# Editing a nanobody against a YezG family immunity protein

The target was a YezG family immunity protein from Gammaproteobacteria, or possibly one domain of it.

Target sequence: MRSVDDIYMSLAQGIKVSIKDSWSMAWINASVLEDTGGIDGEYISSGSDDVKFFSVEDQAFDDFEELHEIMAGDGNVKWNRAKFTLYPTGKFSIDFEWDQALADEVEANS

Starting nanobody, numbered sequentially rather than by an antibody scheme: QVQLQESGGGLVQPGGSLRLSCAASGTISSIPVIGWYRQAPGKERELVASIFSDGFALYAESVEGRFTISRDNVKNTLYLQMNSLKPEDTAMYYCRDFDTDSWGQGTQVTVSS

In silico complex, binder last:
């Protein structure tokens, strides 16, 4: 099992290789639940205010699934959404959220 | 296994600078990802900066703009240039080869007025 930092390196590399434009900010949104989930990638190109989409590699979803497993093993962390943000300077951050409406909808359809 | 040895730590006043070195037993330019961690007393070890073989670098938010990671292929050495040092930068600093999960013994950095 990888460390949390190994996962962040993998996510950052995925962004770097996937965006062909010059960009000022990029992020991957993930949803992670027991039987389902999804990812999408977005960025702001240099010289623009508009959000654009990029194709996120399948490895990114595996990265978020492993991150979720690691954090669940630490005990008190509960989330079903995460956002990994990267800047071209190499600064990164990650944010977690519990989306109860998403959890309820998934449970109702299982 | 890659053997890693850090040096360059010391005592410095706030606002000062230090450059840490990490010597590698193998060819440093062939290591896919190598980086610096730090551990303050009573805290978990945290990533400070890392650099990919193609030169792309990542930085923790707390050090972005102040620290610079680099490889010197001629000297076969990884560097961490630390500028504008703050008391919260006080820690034992370790280099790590992410591919082999190899760690050095660490070098102490103390920032004190």
């Amino acid at each position: 099992m990888r460390s949390v930092d190994d996962i962040y390196m993998s996510l950052a590399q995925g962004i770097k290789v996937s965006i062909k434009d010059s960009w000022s900010m990029a992020w991957i949104n993930a949803s992670v639940l027991e039987d389902t989930g999804g990812i999408d990638g977005e960025y702001i190109s240099s010289g623009s205010d508009d959000v654009k989409f990029f194709s996120v590699e399948d490895q990114a979803f595996d990265d978020f699934e492993e991150l979720h497993e690691i954090m669940a093993g630490d005990g008190n962390v509960k989330w079903n959404r995460a956002k990994f943000t990267l800047y071209p300077t190499g600064k990164f951050s990650i944010d977690f959220e519990w989306d109860q409406a998403l959890a309820d909808e998934v449970e109702a359809n299982s | 296994q890659v053997q890693l040895q850090e040096s360059g730590g010391g005592l410095v006043q706030p606002g000062g600078s230090l450059r840490l070195s990490c010597a590698a037993s193998g060819t440093i330019s062939s290591i896919p990802v190598i980086g610096w961690y730090r551990q303050a007393p009573g805290k978990e070890r945290e990533l400070v900066a890392s650099i990919f073989s193609d030169g792309f670098a990542l930085y923790a938010e707390s050090v972005e703009g102040r620290f610079t990671i680099s490889r010197d292929n001629v000297k076969n050495t990884l560097y961490l240039q630390m500028n504008s040092l703050k008391p919260e930068d006080t820690a034992m600093y370790y280099c790590r080869d992410f591919d082999t999960d190899s760690w050095g013994q660490g070098t102490q950095v103390t920032v004190s007025s």

All structures and binding effects here were computed, and only experiments could confirm them.

## Round 1: P32D/A57G

We begin with a pair of edits to the nanobody, P32D in CDR1 and A57G in CDR2. The starting design could not be placed reliably on the target, so we cannot say what either old residue touched.

The pair was predicted to be strongly beneficial and gave us the new working design. Yet D32 made no steady contact, and G57 only grazed target T89 and G90. Replacing a rigid proline and introducing a flexible glycine may have let the loops settle differently, but neither edit was tested alone.

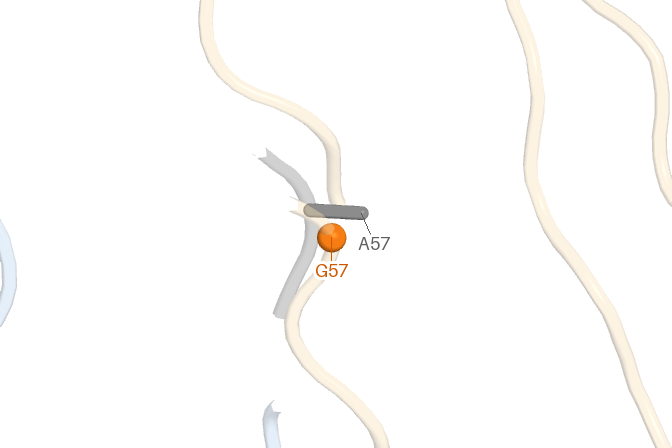
A57G, with the old residue gray and the new one orange; target residues, blue in these close-ups, were too distant to draw here. Only one of the repeated predictions is pictured each time, with dashes for its possible hydrogen bonds; the text follows the consensus of the predictions, so the two can differ.

## Round 2: F56Y

Next, F56Y added a hydroxyl to a CDR2 ring that lay against target K16, L86, P88 and G90.

Predicted affinity was lower, and F56 stayed. The tyrosine kept those neighbours and even made a hydrogen bond to the backbone of target Y87, but binder F52 lost its contact with target A12. Perhaps the new bond could not repay that loss and the cost of stripping water from the hydroxyl.

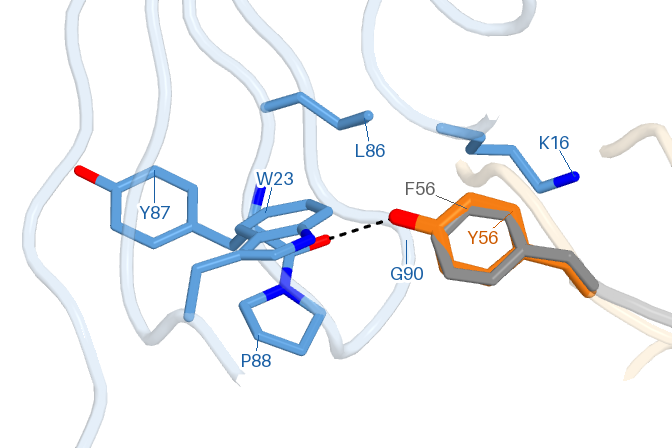
F56Y among target K16, W23, L86, Y87, P88 and G90.

## Round 3: G57T

G57T returned to binder position 57, where the glycine only brushed target T89 and G90.

This edit was expected to help greatly, and it joined P32D in the working design. Threonine hardly touched those residues either, but the whole nanobody shifted. In its framework, E44 gained a hydrogen bond to the backbone of target M1, and E46 gained one to target S3 while approaching the like charge of target D5. Binder V33 let go of target M9, and binder Y37 lost its packing and hydrogen bond with target D5.

The likely effect was therefore indirect. Threonine restricts the backbone much more than glycine does, and it may have steadied CDR2 in a shape that seated the nanobody better.

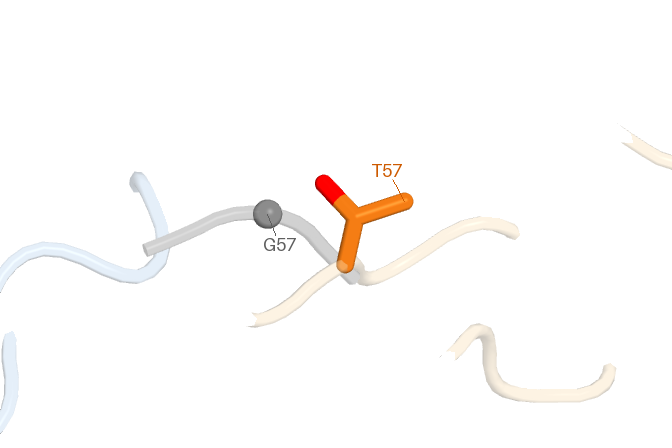
G57T, with no target residue near enough to draw.

## Round 4: L58M

L58M changed the next CDR2 residue, a leucine nestled against target M9, A12 and Q13 on a helix and G90 on a strand.

The edit was predicted to be strongly deleterious and was dropped. No reliable binding position remained. Methionine is also hydrophobic and similar in size, which suggests that leucine's branched shape mattered here.

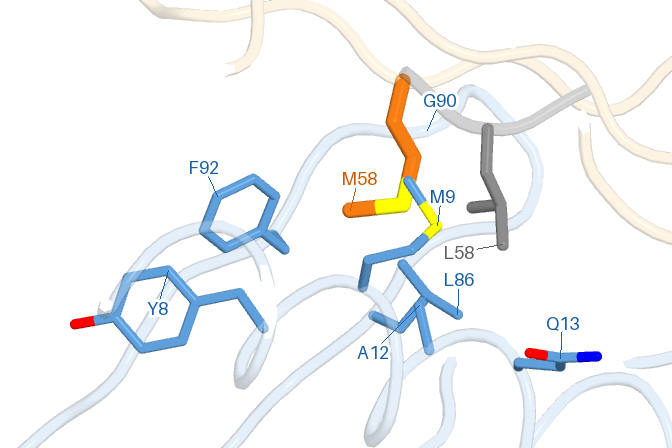
L58M with nearby target residues, including M9, A12, Q13 and G90.

## Round 5: F52S/F98E

F52S/F98E replaced two binder phenylalanines. F52, in CDR2, rested on target Q13, K16 and V17, while F98, in CDR3, also met Q13.

Predicted affinity was far lower, and the complex could no longer be modelled with confidence. A small polar group and an acid probably could not cover this helix as the rings had, though this round could not divide the blame.

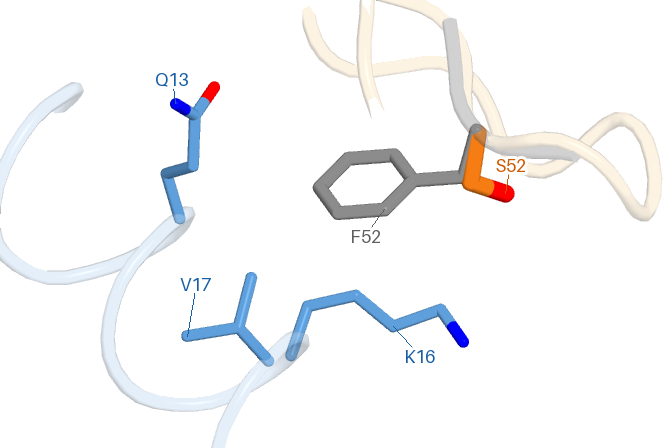
F52S laid onto the earlier design's pose, beside target Q13, K16 and V17.

## Round 6: F52N/F98L

F52N/F98L exchanged the same rings around target Q13 for an amide and an aliphatic side chain.

The combination was expected to hurt badly. The nanobody adopted a different pose, with N52 touching target M9 and hydrogen bonding to Q13, and L98 lying against target D5 and D6. Both new residues found partners, but those contacts apparently could not replace the original arrangement.

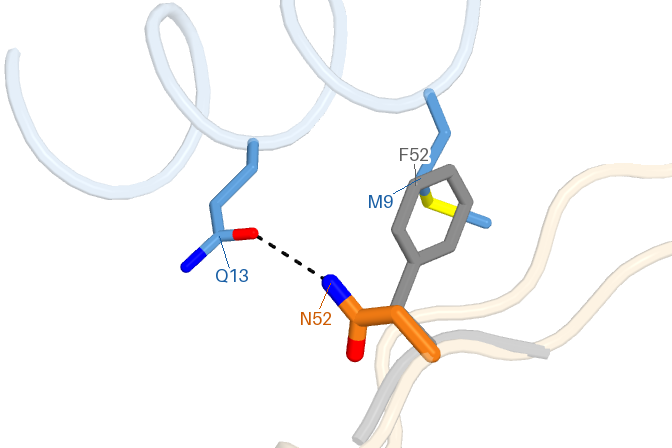
F52N with target M9 and Q13, the old binder laid onto the new pose.

## Round 7: F52Q

F52Q left CDR3 alone and changed only the ring that covered target Q13, K16 and V17.

Predicted affinity fell far below that of the working design, with no dependable structure to inspect. Glutamine has reach, but it is flexible and polar, and it probably lacked the broad nonpolar face needed against valine and the carbon chain of lysine.

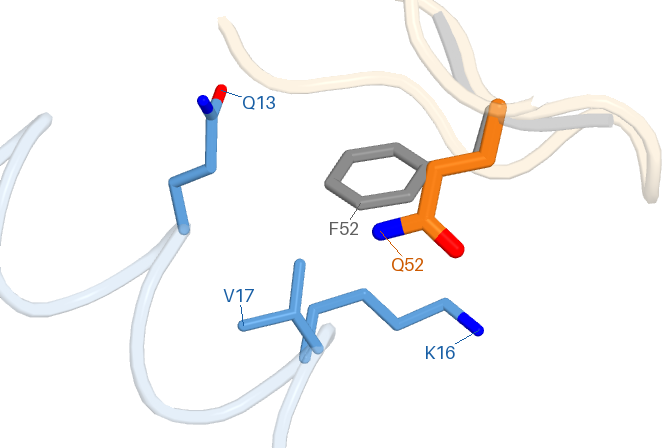
F52Q superimposed on the earlier design's pose, with target Q13, K16 and V17.

## Round 8: F98S

Now the other ring changed alone, as F98S shortened the CDR3 side chain that leaned on target Q13.

This was predicted to be highly deleterious. S98 only skimmed target D6 and M9, and the pose shifted. Binder V33 and Y37 returned to target M9 and D5, respectively, and the backbone of binder L47 hydrogen bonded to D5. Binder E44 and E46 lost their bonds to target M1 and S3, although E46 also left the like charge of D5.

Notice that this reversed much of the contact change from round 3. F98 may have helped hold the whole nanobody in place.

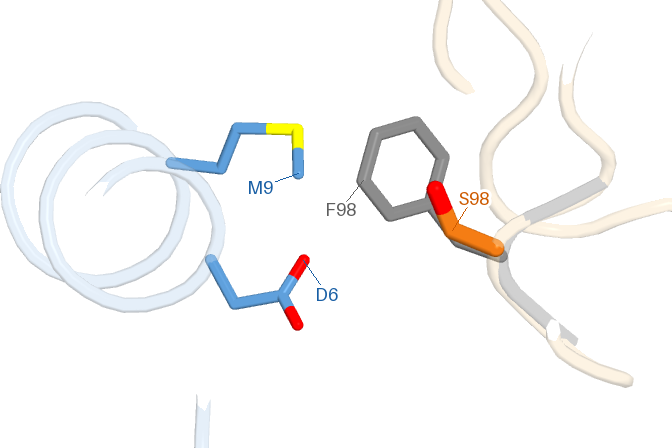
F98S with target D6 and M9, the old binder laid onto the new pose.

## Round 9: L58W/F98Y

L58W/F98Y enlarged both the leucine touching target M9, A12, Q13 and G90 and the phenylalanine touching Q13.

Together the edits were expected to hurt severely, and the nanobody's placement became uncertain. Tryptophan may have been too bulky for the space between helix and strand, but the added hydroxyl at 98 could also have contributed.

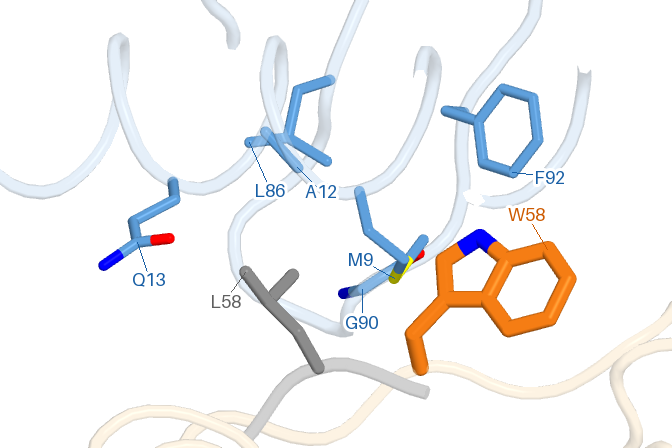
L58W among target M9, A12, Q13, L86, G90 and F92.

## Round 10: D54N

D54N removed the charge from a CDR2 aspartate that formed a salt bridge with target K16.

Predicted affinity was much lower, and no convincing pose emerged. Because asparagine is nearly the same size and shape as aspartate, the lost attraction to the lysine was the simplest explanation.

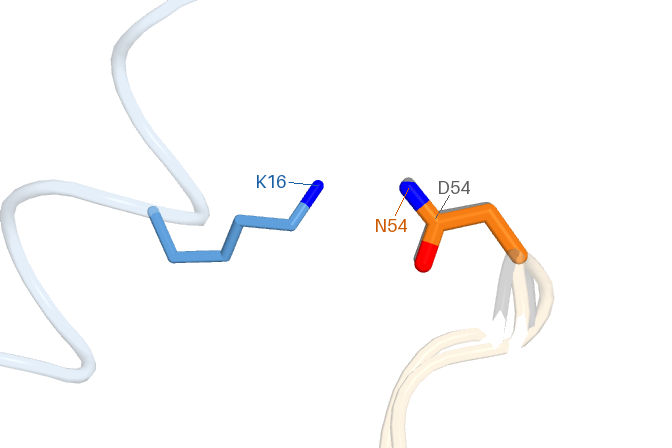
D54N laid onto the earlier design's pose, beside target K16.

## Round 11: L58V

L58V put a shorter branched residue where the binder's leucine met target M9, A12, Q13 and G90.

The edit was predicted to be very deleterious, leaving no trustworthy contacts to read. Valine may have fallen short of the target surface. Taken with methionine, it suggested that hydrophobicity without the matching shape was insufficient.

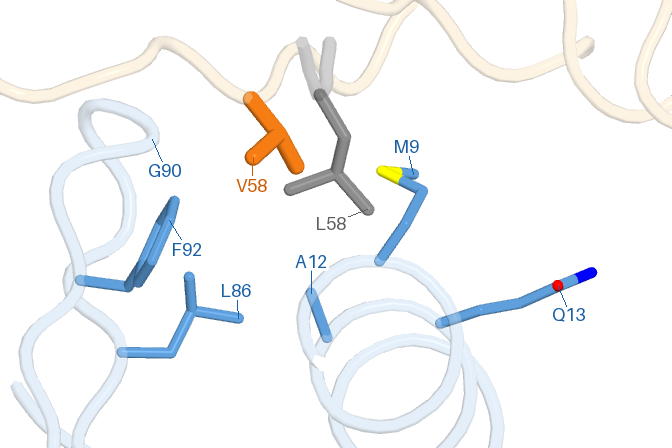
L58V with target M9, A12, Q13, L86, G90 and F92.

## Round 12: Y59H

One position along, Y59H replaced a CDR2 tyrosine that made only glancing contact with target M9 and F92.

This was predicted to be about neutral, and the working design kept Y59. Histidine touched the same residues just as lightly, so probably neither ring contributed much to the interface.

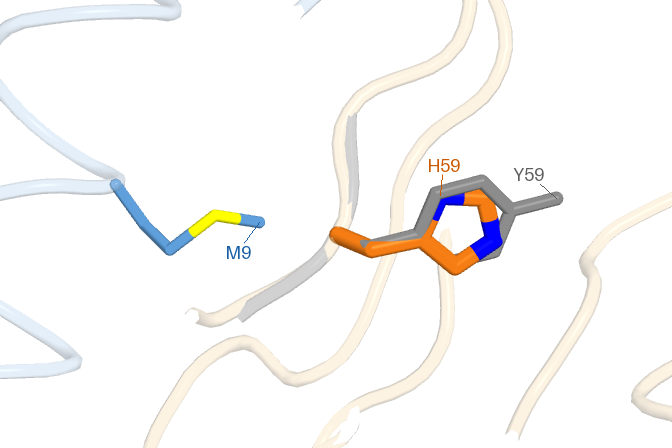
Y59H beside target M9.

## Round 13: F56T

F56T placed a small polar residue where, in the working design, the binder's ring sat against target K16, W23, L86, P88 and G90.

The change was expected to hurt greatly, and the nanobody had no well-defined position. Threonine presumably could not span this broad, largely nonpolar patch.

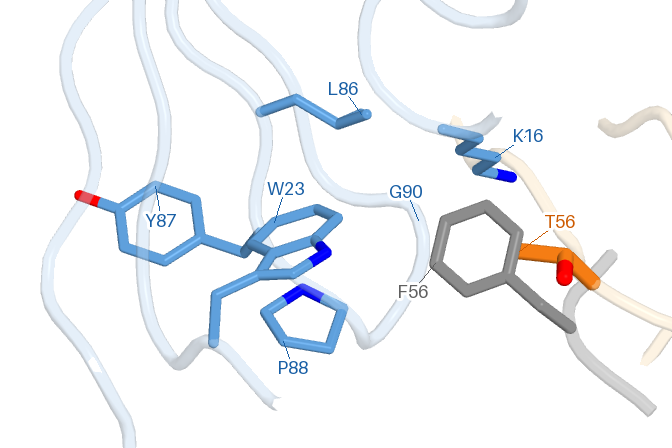
F56T among target K16, W23, L86, Y87, P88 and G90.

## Round 14: F52S

F52S now appeared on its own, removing the binder's ring from target Q13, K16 and V17.

Predicted affinity was far lower, with no reliable pose. So this half of round 5 was damaging even without F98E, probably because serine left the helix surface uncovered.

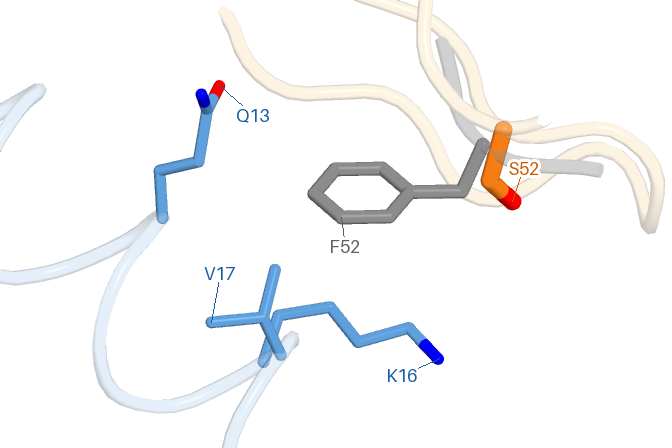
F52S placed on the earlier design's pose, with target Q13, K16 and V17.

## Round 15: F56L

F56L kept a hydrophobic side chain at the binder position facing target K16, W23, L86, P88 and G90.

It was predicted to be strongly deleterious, and the binding arrangement became unclear. Tyrosine had at least preserved a pose, albeit in an earlier working design, whereas leucine and threonine did not. That pointed to a preference for a flat aromatic ring, ideally without a hydroxyl.

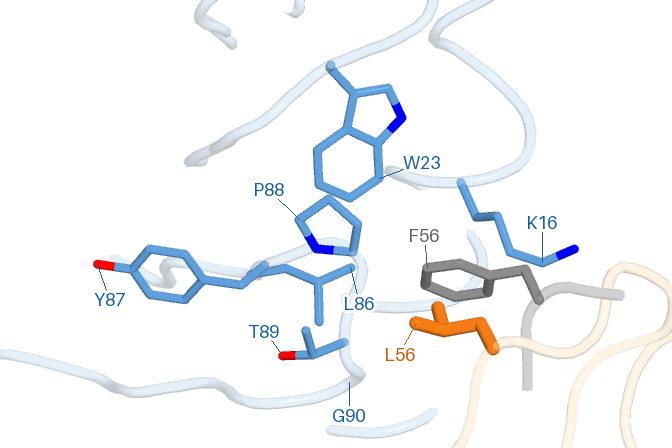
F56L with surrounding target residues, including K16, W23, L86 and P88.

## Round 16: F52H

F52H offered target Q13, K16 and V17 a different aromatic ring in place of the phenylalanine they touched.

This was expected to hurt substantially, and no contacts could be assigned with confidence. Histidine is smaller and more polar, so aromatic character alone seemed insufficient.

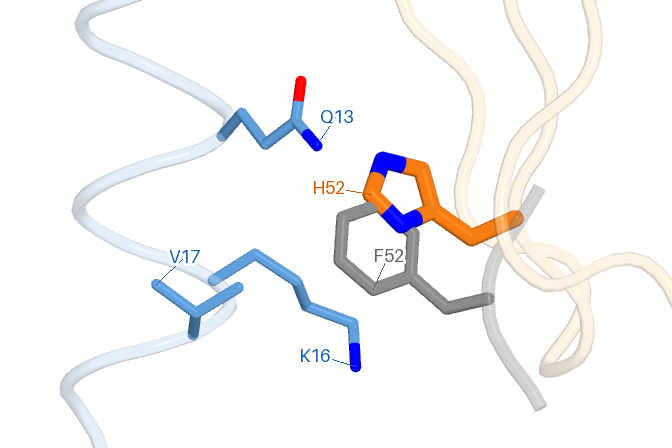
F52H beside target Q13, K16 and V17.

## Round 17: F52W

F52W went up in size, enlarging the binder's ring on target Q13, K16 and V17.

Predicted affinity was much lower, and the nanobody lacked a settled placement. Tryptophan supplies ample nonpolar surface, so the likely difficulty was fitting its larger ring against the helix.

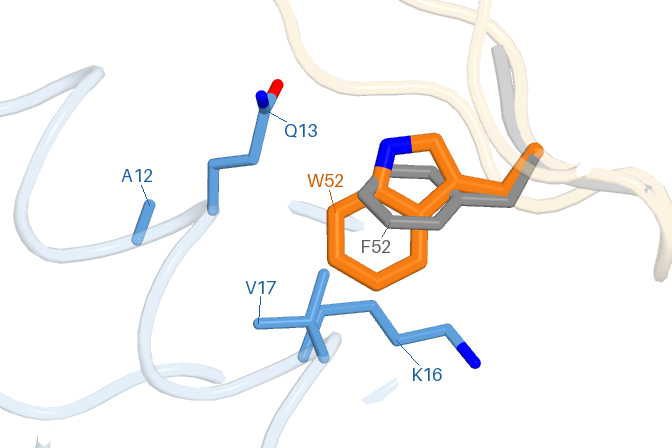
F52W laid onto the earlier design's pose, with target A12, Q13, K16 and V17.

## Round 18: F52I/Y59F

F52I/Y59F put a branched aliphatic residue where F52 met target Q13, K16 and V17, and removed the hydroxyl from the tyrosine that grazed target M9 and F92.

The pair was predicted to be severely deleterious and gave no credible pose. Given the earlier rounds at both positions, F52I was the likelier cause, although neither edit was isolated.

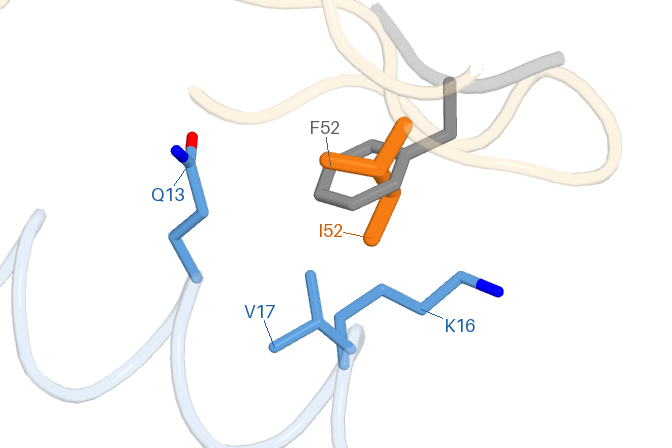
F52I overlaid on the earlier design's pose, with target Q13, K16 and V17.

## The resulting design

The best design was the one from round 3, which differed from the start by P32D/A57T and had far higher predicted affinity.

Final sequence: QVQLQESGGGLVQPGGSLRLSCAASGTISSIDVIGWYRQAPGKERELVASIFSDGFTLYAESVEGRFTISRDNVKNTLYLQMNSLKPEDTAMYYCRDFDTDSWGQGTQVTVSS

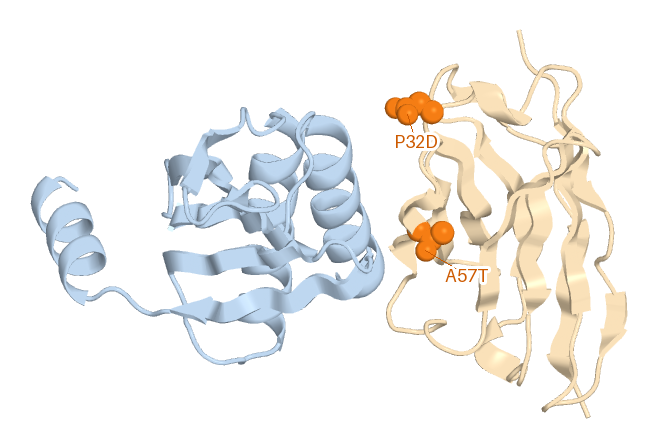
The whole final complex, with the target pale blue, the binder pale orange and the P32D/A57T side chains as orange spheres.

## What this target wants from a binder

The predictions favored an interface centred on CDR2, with closely fitted hydrophobic side chains. That meant phenylalanine at 52 against target Q13, K16 and V17, phenylalanine at 56 on the patch around target W23, L86 and P88, and leucine at 58 between the target's helix and G90. They also favored a negative charge at 54 to pair with target K16, and phenylalanine at CDR3 position 98 against target Q13, to which binder S50 hydrogen bonded.

The framework extended the modelled interface. Binder E44, E46, L47 and S62 hydrogen bonded to target M1, S3, D6 and D5, respectively, and binder E64 formed a salt bridge with target K91. Binder E46 and E61 sat near the like charge of target D5, but no framework position was edited, so their individual worth remained unknown.

The predictions argued against resizing, reshaping or adding polarity to the central hydrophobic residues, even conservatively, and against neutralizing D54. They tolerated histidine at 59. What they favored was keeping the central contacts and adjusting loop positions that scarcely touched the target, most clearly with threonine at 57.